# Substitutions in a nanobody against an NTF2 family protein

An arginine on a helix, close to the nanobody's CDR1, is the landmark of this site on a nuclear transport factor 2 family protein from Actinomycetota. All structures and outcomes here are computed, and no binding has been tested in the laboratory.

Target: MIEPTRPVPGWSAAAGRTGLAPPRAIARPDPLLDRLLIAESIARYGWAYDERRLDTMLEGFTEDALWEGSIMGVESIGPFRGRAALREFFGGIARRQTPQRRHAFTNIVVDELGPDTATAHAYILLWSSQDARTTPVTAGPYRFVFVRQDGRWLISELHAGFDAPLDWDRLGD

Starting nanobody: QVQLQESGGGLVQPGGSLRLSCAASGSIDSFFGLGWYRQPPGKQREWVATIYNETIYSYADSVKGRFAISRDNAKNTVYLQMNDLKPEDTAVYYCNAKGFGGSSWGQGTQVTVSS

Co-folded model of the target and the binder:
């Protein structure tokens, strides 16, 4: 019988995958529009992913973007660099996935916002729907690095974290 | 349910090489990824490598530069080429197919690296 690795609480911070900036002081004018657009960029990644709009999803990334995943800090996915590698990876998922998935991002913190760069953290809550049932798949911390290009906030790095092995077994037949 | 069968394990001296094979009873193209895991004596199973297609793969730090994962879709087989083997590589090696409709595991093949 194969036993899955159990997570160690705090694993993502210990692995250097989450490092929230200190809470912001009440001070100078806040660039509210940029914060909203960054949150929208995170949401659009999930929407495009979930609707299998691969070209749309990749347009949200810089041409040389990095995507990587960590399962509990003990198993890696990637890293994958550049849109060509991301297209091959996410395309393979899209071609084989049978259930409808929903990437719900919550607990969003935009915590290092400069004029042309930003860092954001979020929780992923991933749901899967098949055969008239909707079930949770995983949860975990995501870290995004953004750059501003041509008036848009594009993902230059996405560091996906998962608190448990990805439930490939429960995503559908 | 696709069945997976590992082969190619054995006894080898430090610095030696082995090539593990994992034969599937059906198409491996239906799986999102194919991986190798190992369980050293008295330790928990640990991840070794995963291949998502012929050119996209990842490795655990402890095996980078020494191990190479590959696949042959026509033969429905996944390989793990293990070079420069060390005593700490001693383990039962398991093949794993990562499917959206279910994952499959092989029964394992023993690799022993001893002087």
């Amino acid at each position: 019988m194969i036993e899955p690795t159990r997570p160690v609480p705090g694993w993502s911070a210990a692995a250097g995958r989450t490092g929230l900036a200190p809470p912001r002081a009440i001070a100078r004018p806040d660039p509210l529009l940029d914060r909203l657009l960054i949150a929208e960029s995170i949401a659009r990644y999930g929407w495009a992913y979930d609707e299998r709009r691969l070209d749309t999803m990749l347009e949200g990334f810089t041409e040389d973007a990095l995507w990587e995943g960590s399962i509990m800090g003990v198993e890696s996915i990637g890293p994958f660099r550049g849109r060509a590698a991301l297209r091959e990876f996410f395309g393979g998922i899209a071609r084989r996935q049978t259930p409808q998935r929903r990437h719900a991002f919550t607990n969003i913190v935009v915590d290092e916002l400069g004029p042309d760069t930003a860092t954001a953290h979020a929780y992923i809550l991933l749901w899967s729907s098949q055969d008239a049932r909707t079930t949770p798949v995983t949860a975990g911390p995501y870290r995004f690095v953004f750059v501003r290009q041509d008036g848009r906030w594009l993902i230059s790095e996405l560091h996906a974290g998962f608190d448990a092995p990805l439930d490939w077994d429960r995503l559908g037949d | 349910q696709v069945q997976l069968q590992e082969s190619g394990g054995g006894l080898v001296q430090p610095g030696g090489s082995l090539r593990l094979s994992c034969a599937a009873s059906g198409s491996i193209d239906s799986f999102f990824g194919l991986g190798w895991y190992r369980q050293p004596p008295g330790k928990q199973r640990e991840w070794v490598a995963t291949i998502y297609n012929e050119t996209i793969y990842s490795y655990a730090d402890s095996v980078k530069g020494r191990f190479a994962i590959s696949r042959d879709n026509a033969k429905n087989t996944v390989y793990l080429q293990m070079n420069d083997l060390k005593p700490e590589d001693t383990a039962v090696y398991y093949c794993n197919a990562k499917g959206f409709g279910g994952s499959s595991w092989g029964q394992g093949t023993q690799v022993t690296v001893s002087s």

Numbering is sequential along each chain. The arginine is the target's Arg96. The binder's CDR2 lies against the target's Phe80 and Glu88, its framework against Glu75, and its CDR3 near Trp168. Each step makes substitutions in the binder and is compared with the template, the best design so far.

1. What does Thr55→His do in CDR2? The variant is superior by the score and becomes the template. Threonine only grazes the target's Glu88, whereas histidine hydrogen-bonds to it through both backbone and side chain. A longer hydrogen-bond donor plausibly suits this carboxylate, although the binder's Asn53 also rearranges, gaining a bond to the target's Arg96.

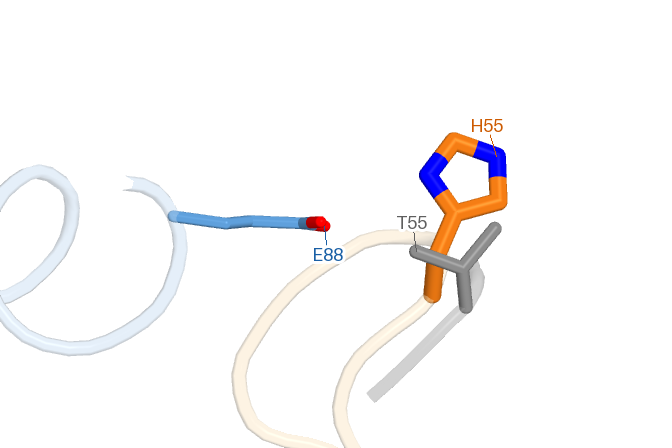
Thr55→His beside the target's Glu88, with the old side chain gray, the new one orange and target residues blue. Only one of the repeated predictions is pictured each time, with dashes for its possible hydrogen bonds; the description keeps to bonds found in a majority of the models.

2. How does Ser103→Arg fare in CDR3? The score is essentially level, so the template stays. Serine hydrogen-bonds to the target's Asp167, while arginine merely brushes the target's Trp168 and forms no salt bridge. The serine's bond appears dispensable.

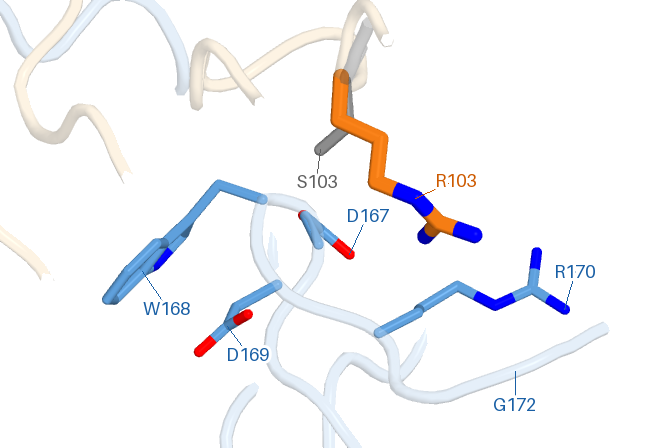
Ser103→Arg near the target's Asp167, Trp168 and Asp169.

3. What follows from Phe32→Tyr in CDR1? The two designs are comparable by the score, and phenylalanine remains. Either ring makes only glancing contact with the target's Arg96 and Leu166, and the added hydroxyl finds no hydrogen-bond partner on the target.

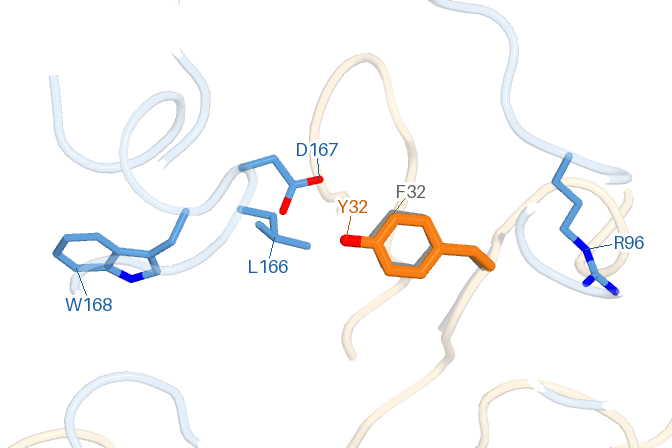
Phe32→Tyr with the target's Arg96, Leu166, Asp167 and Trp168.

4. What is the effect of Ser58→Gly in CDR2? It is far inferior by the score and is discarded. Serine hydrogen-bonds to the backbone of the target's Ser76 and rests against Ile77 and Gly78. The variant has no reliably predicted pose, perhaps because glycine removes that hydroxyl and loosens the binder's backbone.

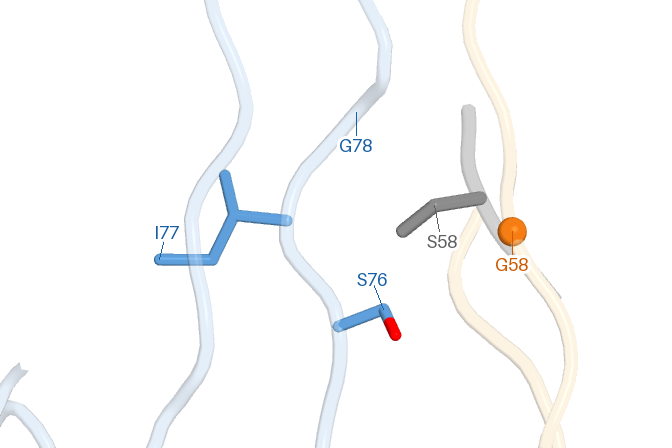
Ser58→Gly by the target's Ser76, Ile77 and Gly78.

5. How does the CDR2 pair Tyr52→Ala/Ile56→Leu compare? By the score it is greatly inferior, and the template stands. Tyrosine covers the target's Ile77, Phe80 and Phe89, and isoleucine adjoins it on Phe80, Ala85, Glu88 and Phe89. The variant cannot be placed with confidence. Removing a ring from this hydrophobic patch is the likelier cause, but this step cannot separate the substitutions.

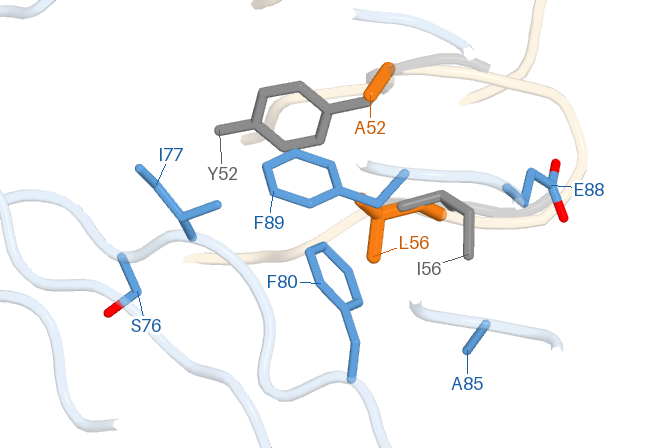
Tyr52→Ala/Ile56→Leu laid onto the template's pose, with the target's Ile77, Phe80, Ala85, Glu88 and Phe89.

6. What comes of Ser30→Ala/Tyr52→His, in CDR1 and CDR2? The pair is inferior by the score and is dropped. Binder position 30 just grazes the target's Arg96 either way. Histidine keeps contact with the target's Phe80 and bonds to the Gly78 backbone, but gives up Ile77 and Phe89. The pose shifts, breaking the salt bridge from the binder's Asp29 to Arg96. A smaller, more polar ring may suit the patch poorly, though neither substitution is tested alone.

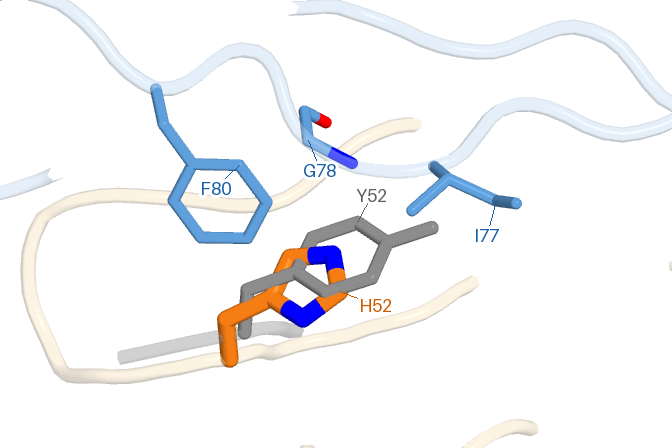
Tyr52→His with the target's Ile77, Gly78 and Phe80, the old binder laid onto the new pose.

7. What happens with Phe31→Asp/Ser103→Thr, in CDR1 and CDR3? The result is far inferior by the score, and neither is kept. In the template, the Phe31 backbone bonds to the target's Arg96 and Ser103 bonds to the target's Asp167; the variant yields no trustworthy pose. Since position 103 tolerates arginine, suspicion falls on replacing a CDR1 ring with a charge, but that is unproven.

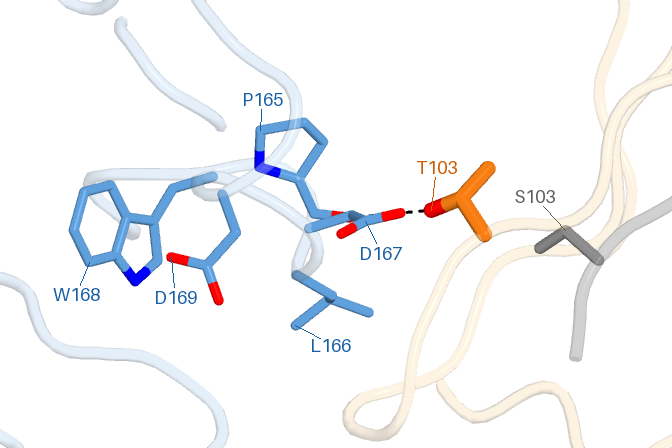
Ser103→Thr near the target's Asp167, Trp168 and Asp169.

8. Where does Asp29→Gly in CDR1 leave the design? It is inferior by a wide margin in the score, so aspartate stays. Aspartate holds the target's Arg96 with a salt bridge and a backbone hydrogen bond, while glycine retains only a faint contact. This single substitution suggests that the charge pair anchors CDR1, though glycine's flexibility may add to the loss.

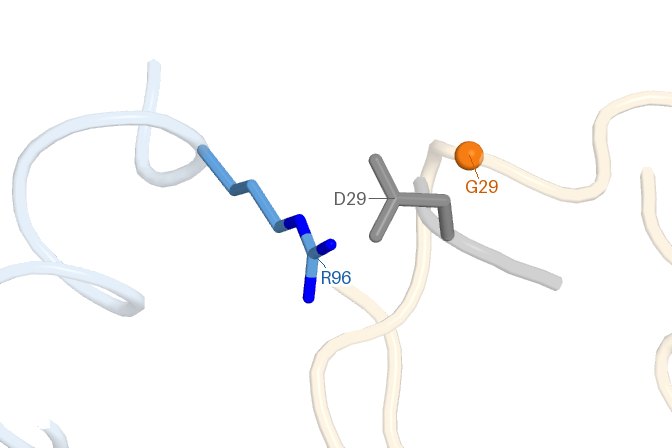
Asp29→Gly opposite the target's Arg96.

9. How does Phe100→Leu perform in CDR3? Leucine is inferior by the score and is not adopted. Phenylalanine nestles among the target's Arg96, Gln97, Pro99, Arg101 and Trp168, whereas leucine leaves them and lies against Asp173. Hydrophobicity alone seems insufficient, and the pocket probably favors a broad, flat ring.

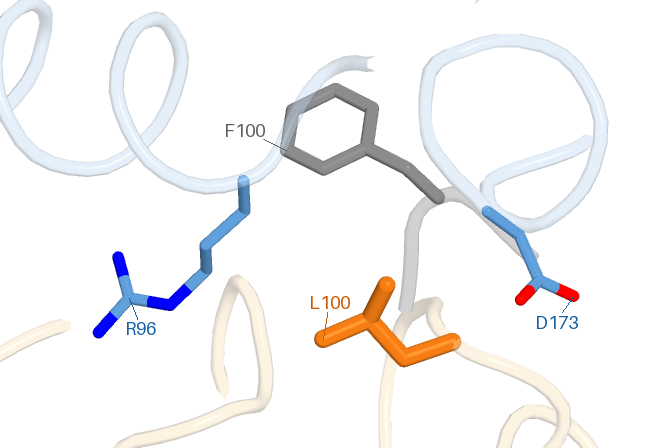
Phe100→Leu with the target's Arg96 and Asp173, the old binder laid onto the new pose.

10. What does Phe31→Gln/Asn53→Arg do across CDR1 and CDR2? The score finds it inferior, leaving the template unchanged. Glutamine loses the backbone hydrogen bond to the target's Arg96. Asparagine bonds to both Arg96 and the target's Glu88 backbone, while arginine only lies against those residues and brings a positive charge close to Arg96. Repulsion and lost bonds could both contribute, in unknown shares.

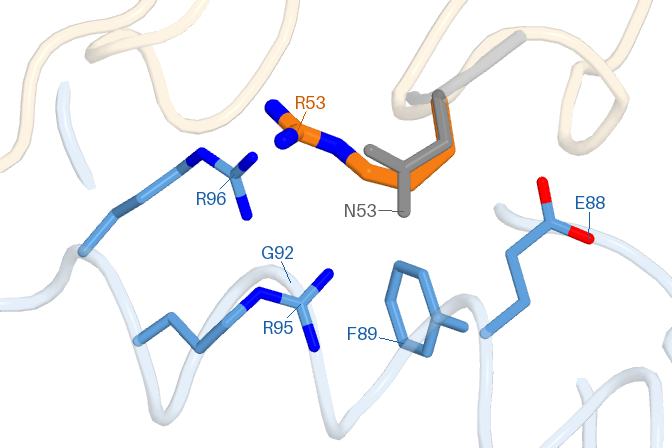
Asn53→Arg among the target's Glu88, Arg95 and Arg96.

11. What is the effect of Tyr57→Ser/Gly102→Arg, in CDR2 and CDR3? The score hardly moves, and the pair is not carried forward. Binder position 57 only skims the target's Phe80 with either side chain. Arginine gains a salt bridge to the target's Asp173, but a charge pair at the rim may be worth little where water competes for both partners.

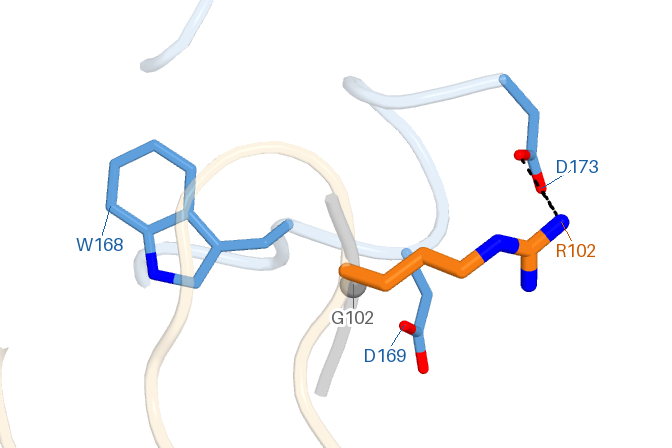
Gly102→Arg near the target's Trp168, Asp169 and Asp173.

12. How does Ile56→Leu fare by itself in CDR2? It is superior by the score and enters the template. Leucine touches the same target residues as isoleucine: Phe80, Ala85, Glu88 and Phe89. Its different branching may fit them more snugly, and the binder's Asn53 rearranges its bonds, but the contacts do not clearly explain the gain. The result does point to Tyr52→Ala as the trouble in step 5.

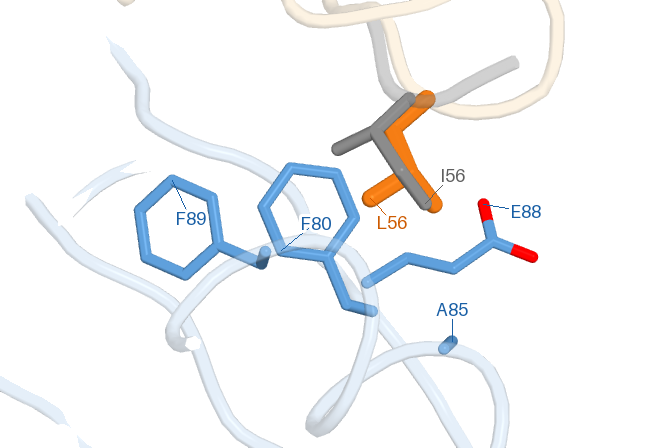
Ile56→Leu against the target's Phe80, Ala85, Glu88 and Phe89.

13. What follows from Thr50→Ile in CDR2? This variant is inferior by the score, so threonine is retained. Threonine lightly touches the target's Glu75, and isoleucine the target's Ser76. Elsewhere, the binder's Lys98 loses its salt bridge to Glu75, which suggests that a larger, nonpolar neighbor disturbs this charge pair.

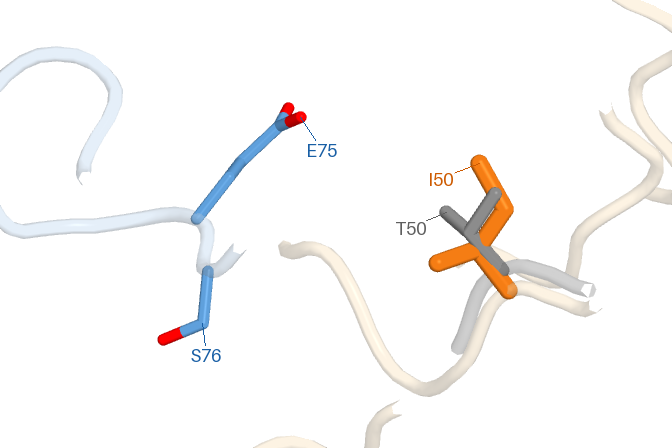
Thr50→Ile beside the target's Glu75 and Ser76.

14. What comes of Ser58→Tyr in CDR2? By the score it is far inferior, and serine stays. Tyrosine trades the bond to the target's Ser76 backbone for one to the Pro79 backbone and leans on Phe80. The pose shifts, and the binder's Tyr37 and Trp47 lose their packing against the target's Glu75. Together with step 4, this suggests that the position needs a side chain, but a small one.

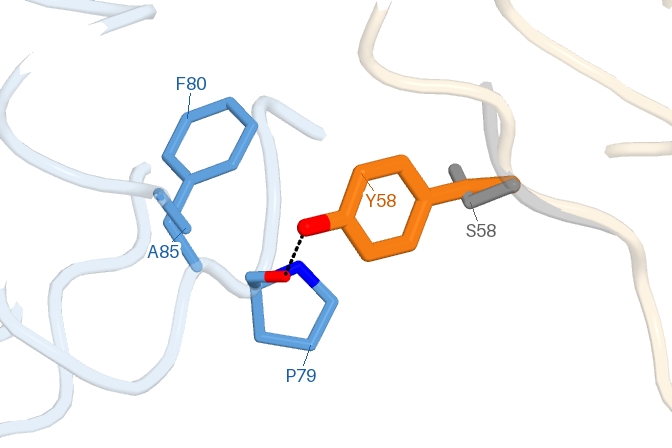
Ser58→Tyr with the target's Pro79, Phe80 and Ala85, the old binder laid onto the new pose.

15. How does Phe32→Val/Tyr52→Trp compare, in CDR1 and CDR2? The pair is superior by the score, and both join the template. Tryptophan keeps tyrosine's contacts with the target's Ile77, Phe80 and Phe89 and also reaches Trp168. Valine sits against the target's Arg96 and Trp168, where phenylalanine lay on Asp167 and Trp168. The smaller residue may make room for the larger ring, which would fit the trend from steps 5 and 6, but neither can be credited alone.

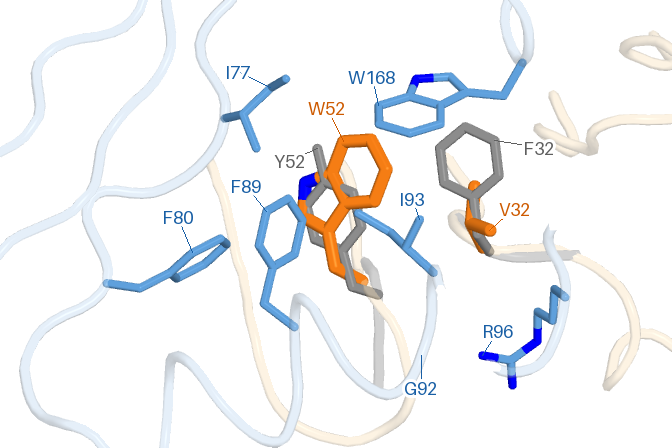
Phe32→Val/Tyr52→Trp amid the target's Ile77, Phe80, Phe89, Arg96 and Trp168.

16. What does Phe100→Asn do in CDR3? Asparagine is inferior by the score and is set aside. Phenylalanine now fills a pocket lined by the target's Ile93, Arg96, Gln97, Pro99, Arg101, Asp167 and Trp168. In a shifted pose, asparagine makes a backbone-to-backbone bond with Trp168 and rests on the target's Arg170. As with leucine, vacating the pocket is the probable cost.

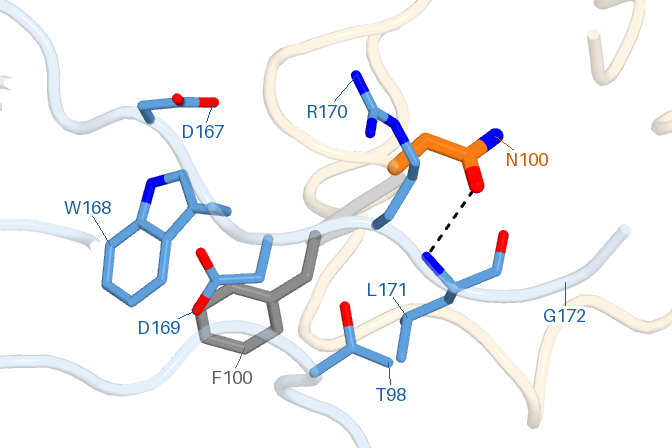
Phe100→Asn near the target's Trp168, Asp169 and Arg170.

The best design is the template from step 15, carrying Phe32→Val/Tyr52→Trp/Thr55→His/Ile56→Leu. It is far superior to the start by the score, and its interface is predicted with confidence.

Final nanobody: QVQLQESGGGLVQPGGSLRLSCAASGSIDSFVGLGWYRQPPGKQREWVATIWNEHLYSYADSVKGRFAISRDNAKNTVYLQMNDLKPEDTAVYYCNAKGFGGSSWGQGTQVTVSS

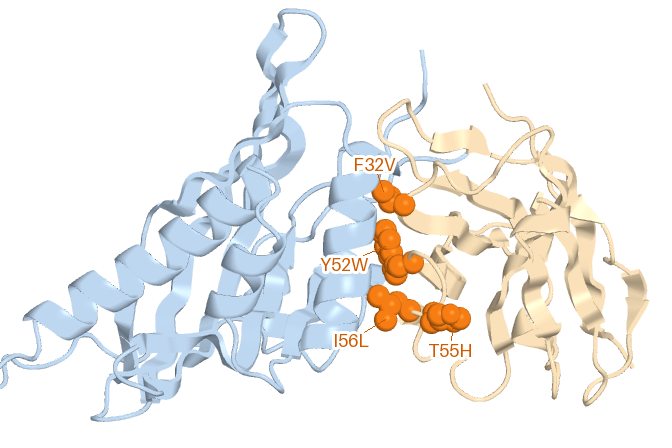
The final complex, with the target pale blue, the binder pale orange and side chains that differ from the start as orange spheres.

The predictions favor a binder that covers the target's Ile77, Phe80 and Phe89 with a large aromatic at position 52 and leucine at 56; tryptophan at 52 does best, tested together with valine at 32. They also favor phenylalanine at 100 in the pocket beside the target's Trp168. Around this core, they prefer aspartate at 29 facing the target's Arg96, histidine at 55 facing Glu88, small serine at 58 against the target's backbone, and an intact salt bridge from the binder's Lys98 to Glu75.

They disfavor glycine at 29, glycine or tyrosine at 58, leucine or asparagine at 100 and isoleucine at 50. On the weaker evidence of paired substitutions, they also discourage shrinking 52, making 31 polar or placing a positive charge at 53. Arginine at 102 or 103, on the rim, brings no apparent gain in predicted binding.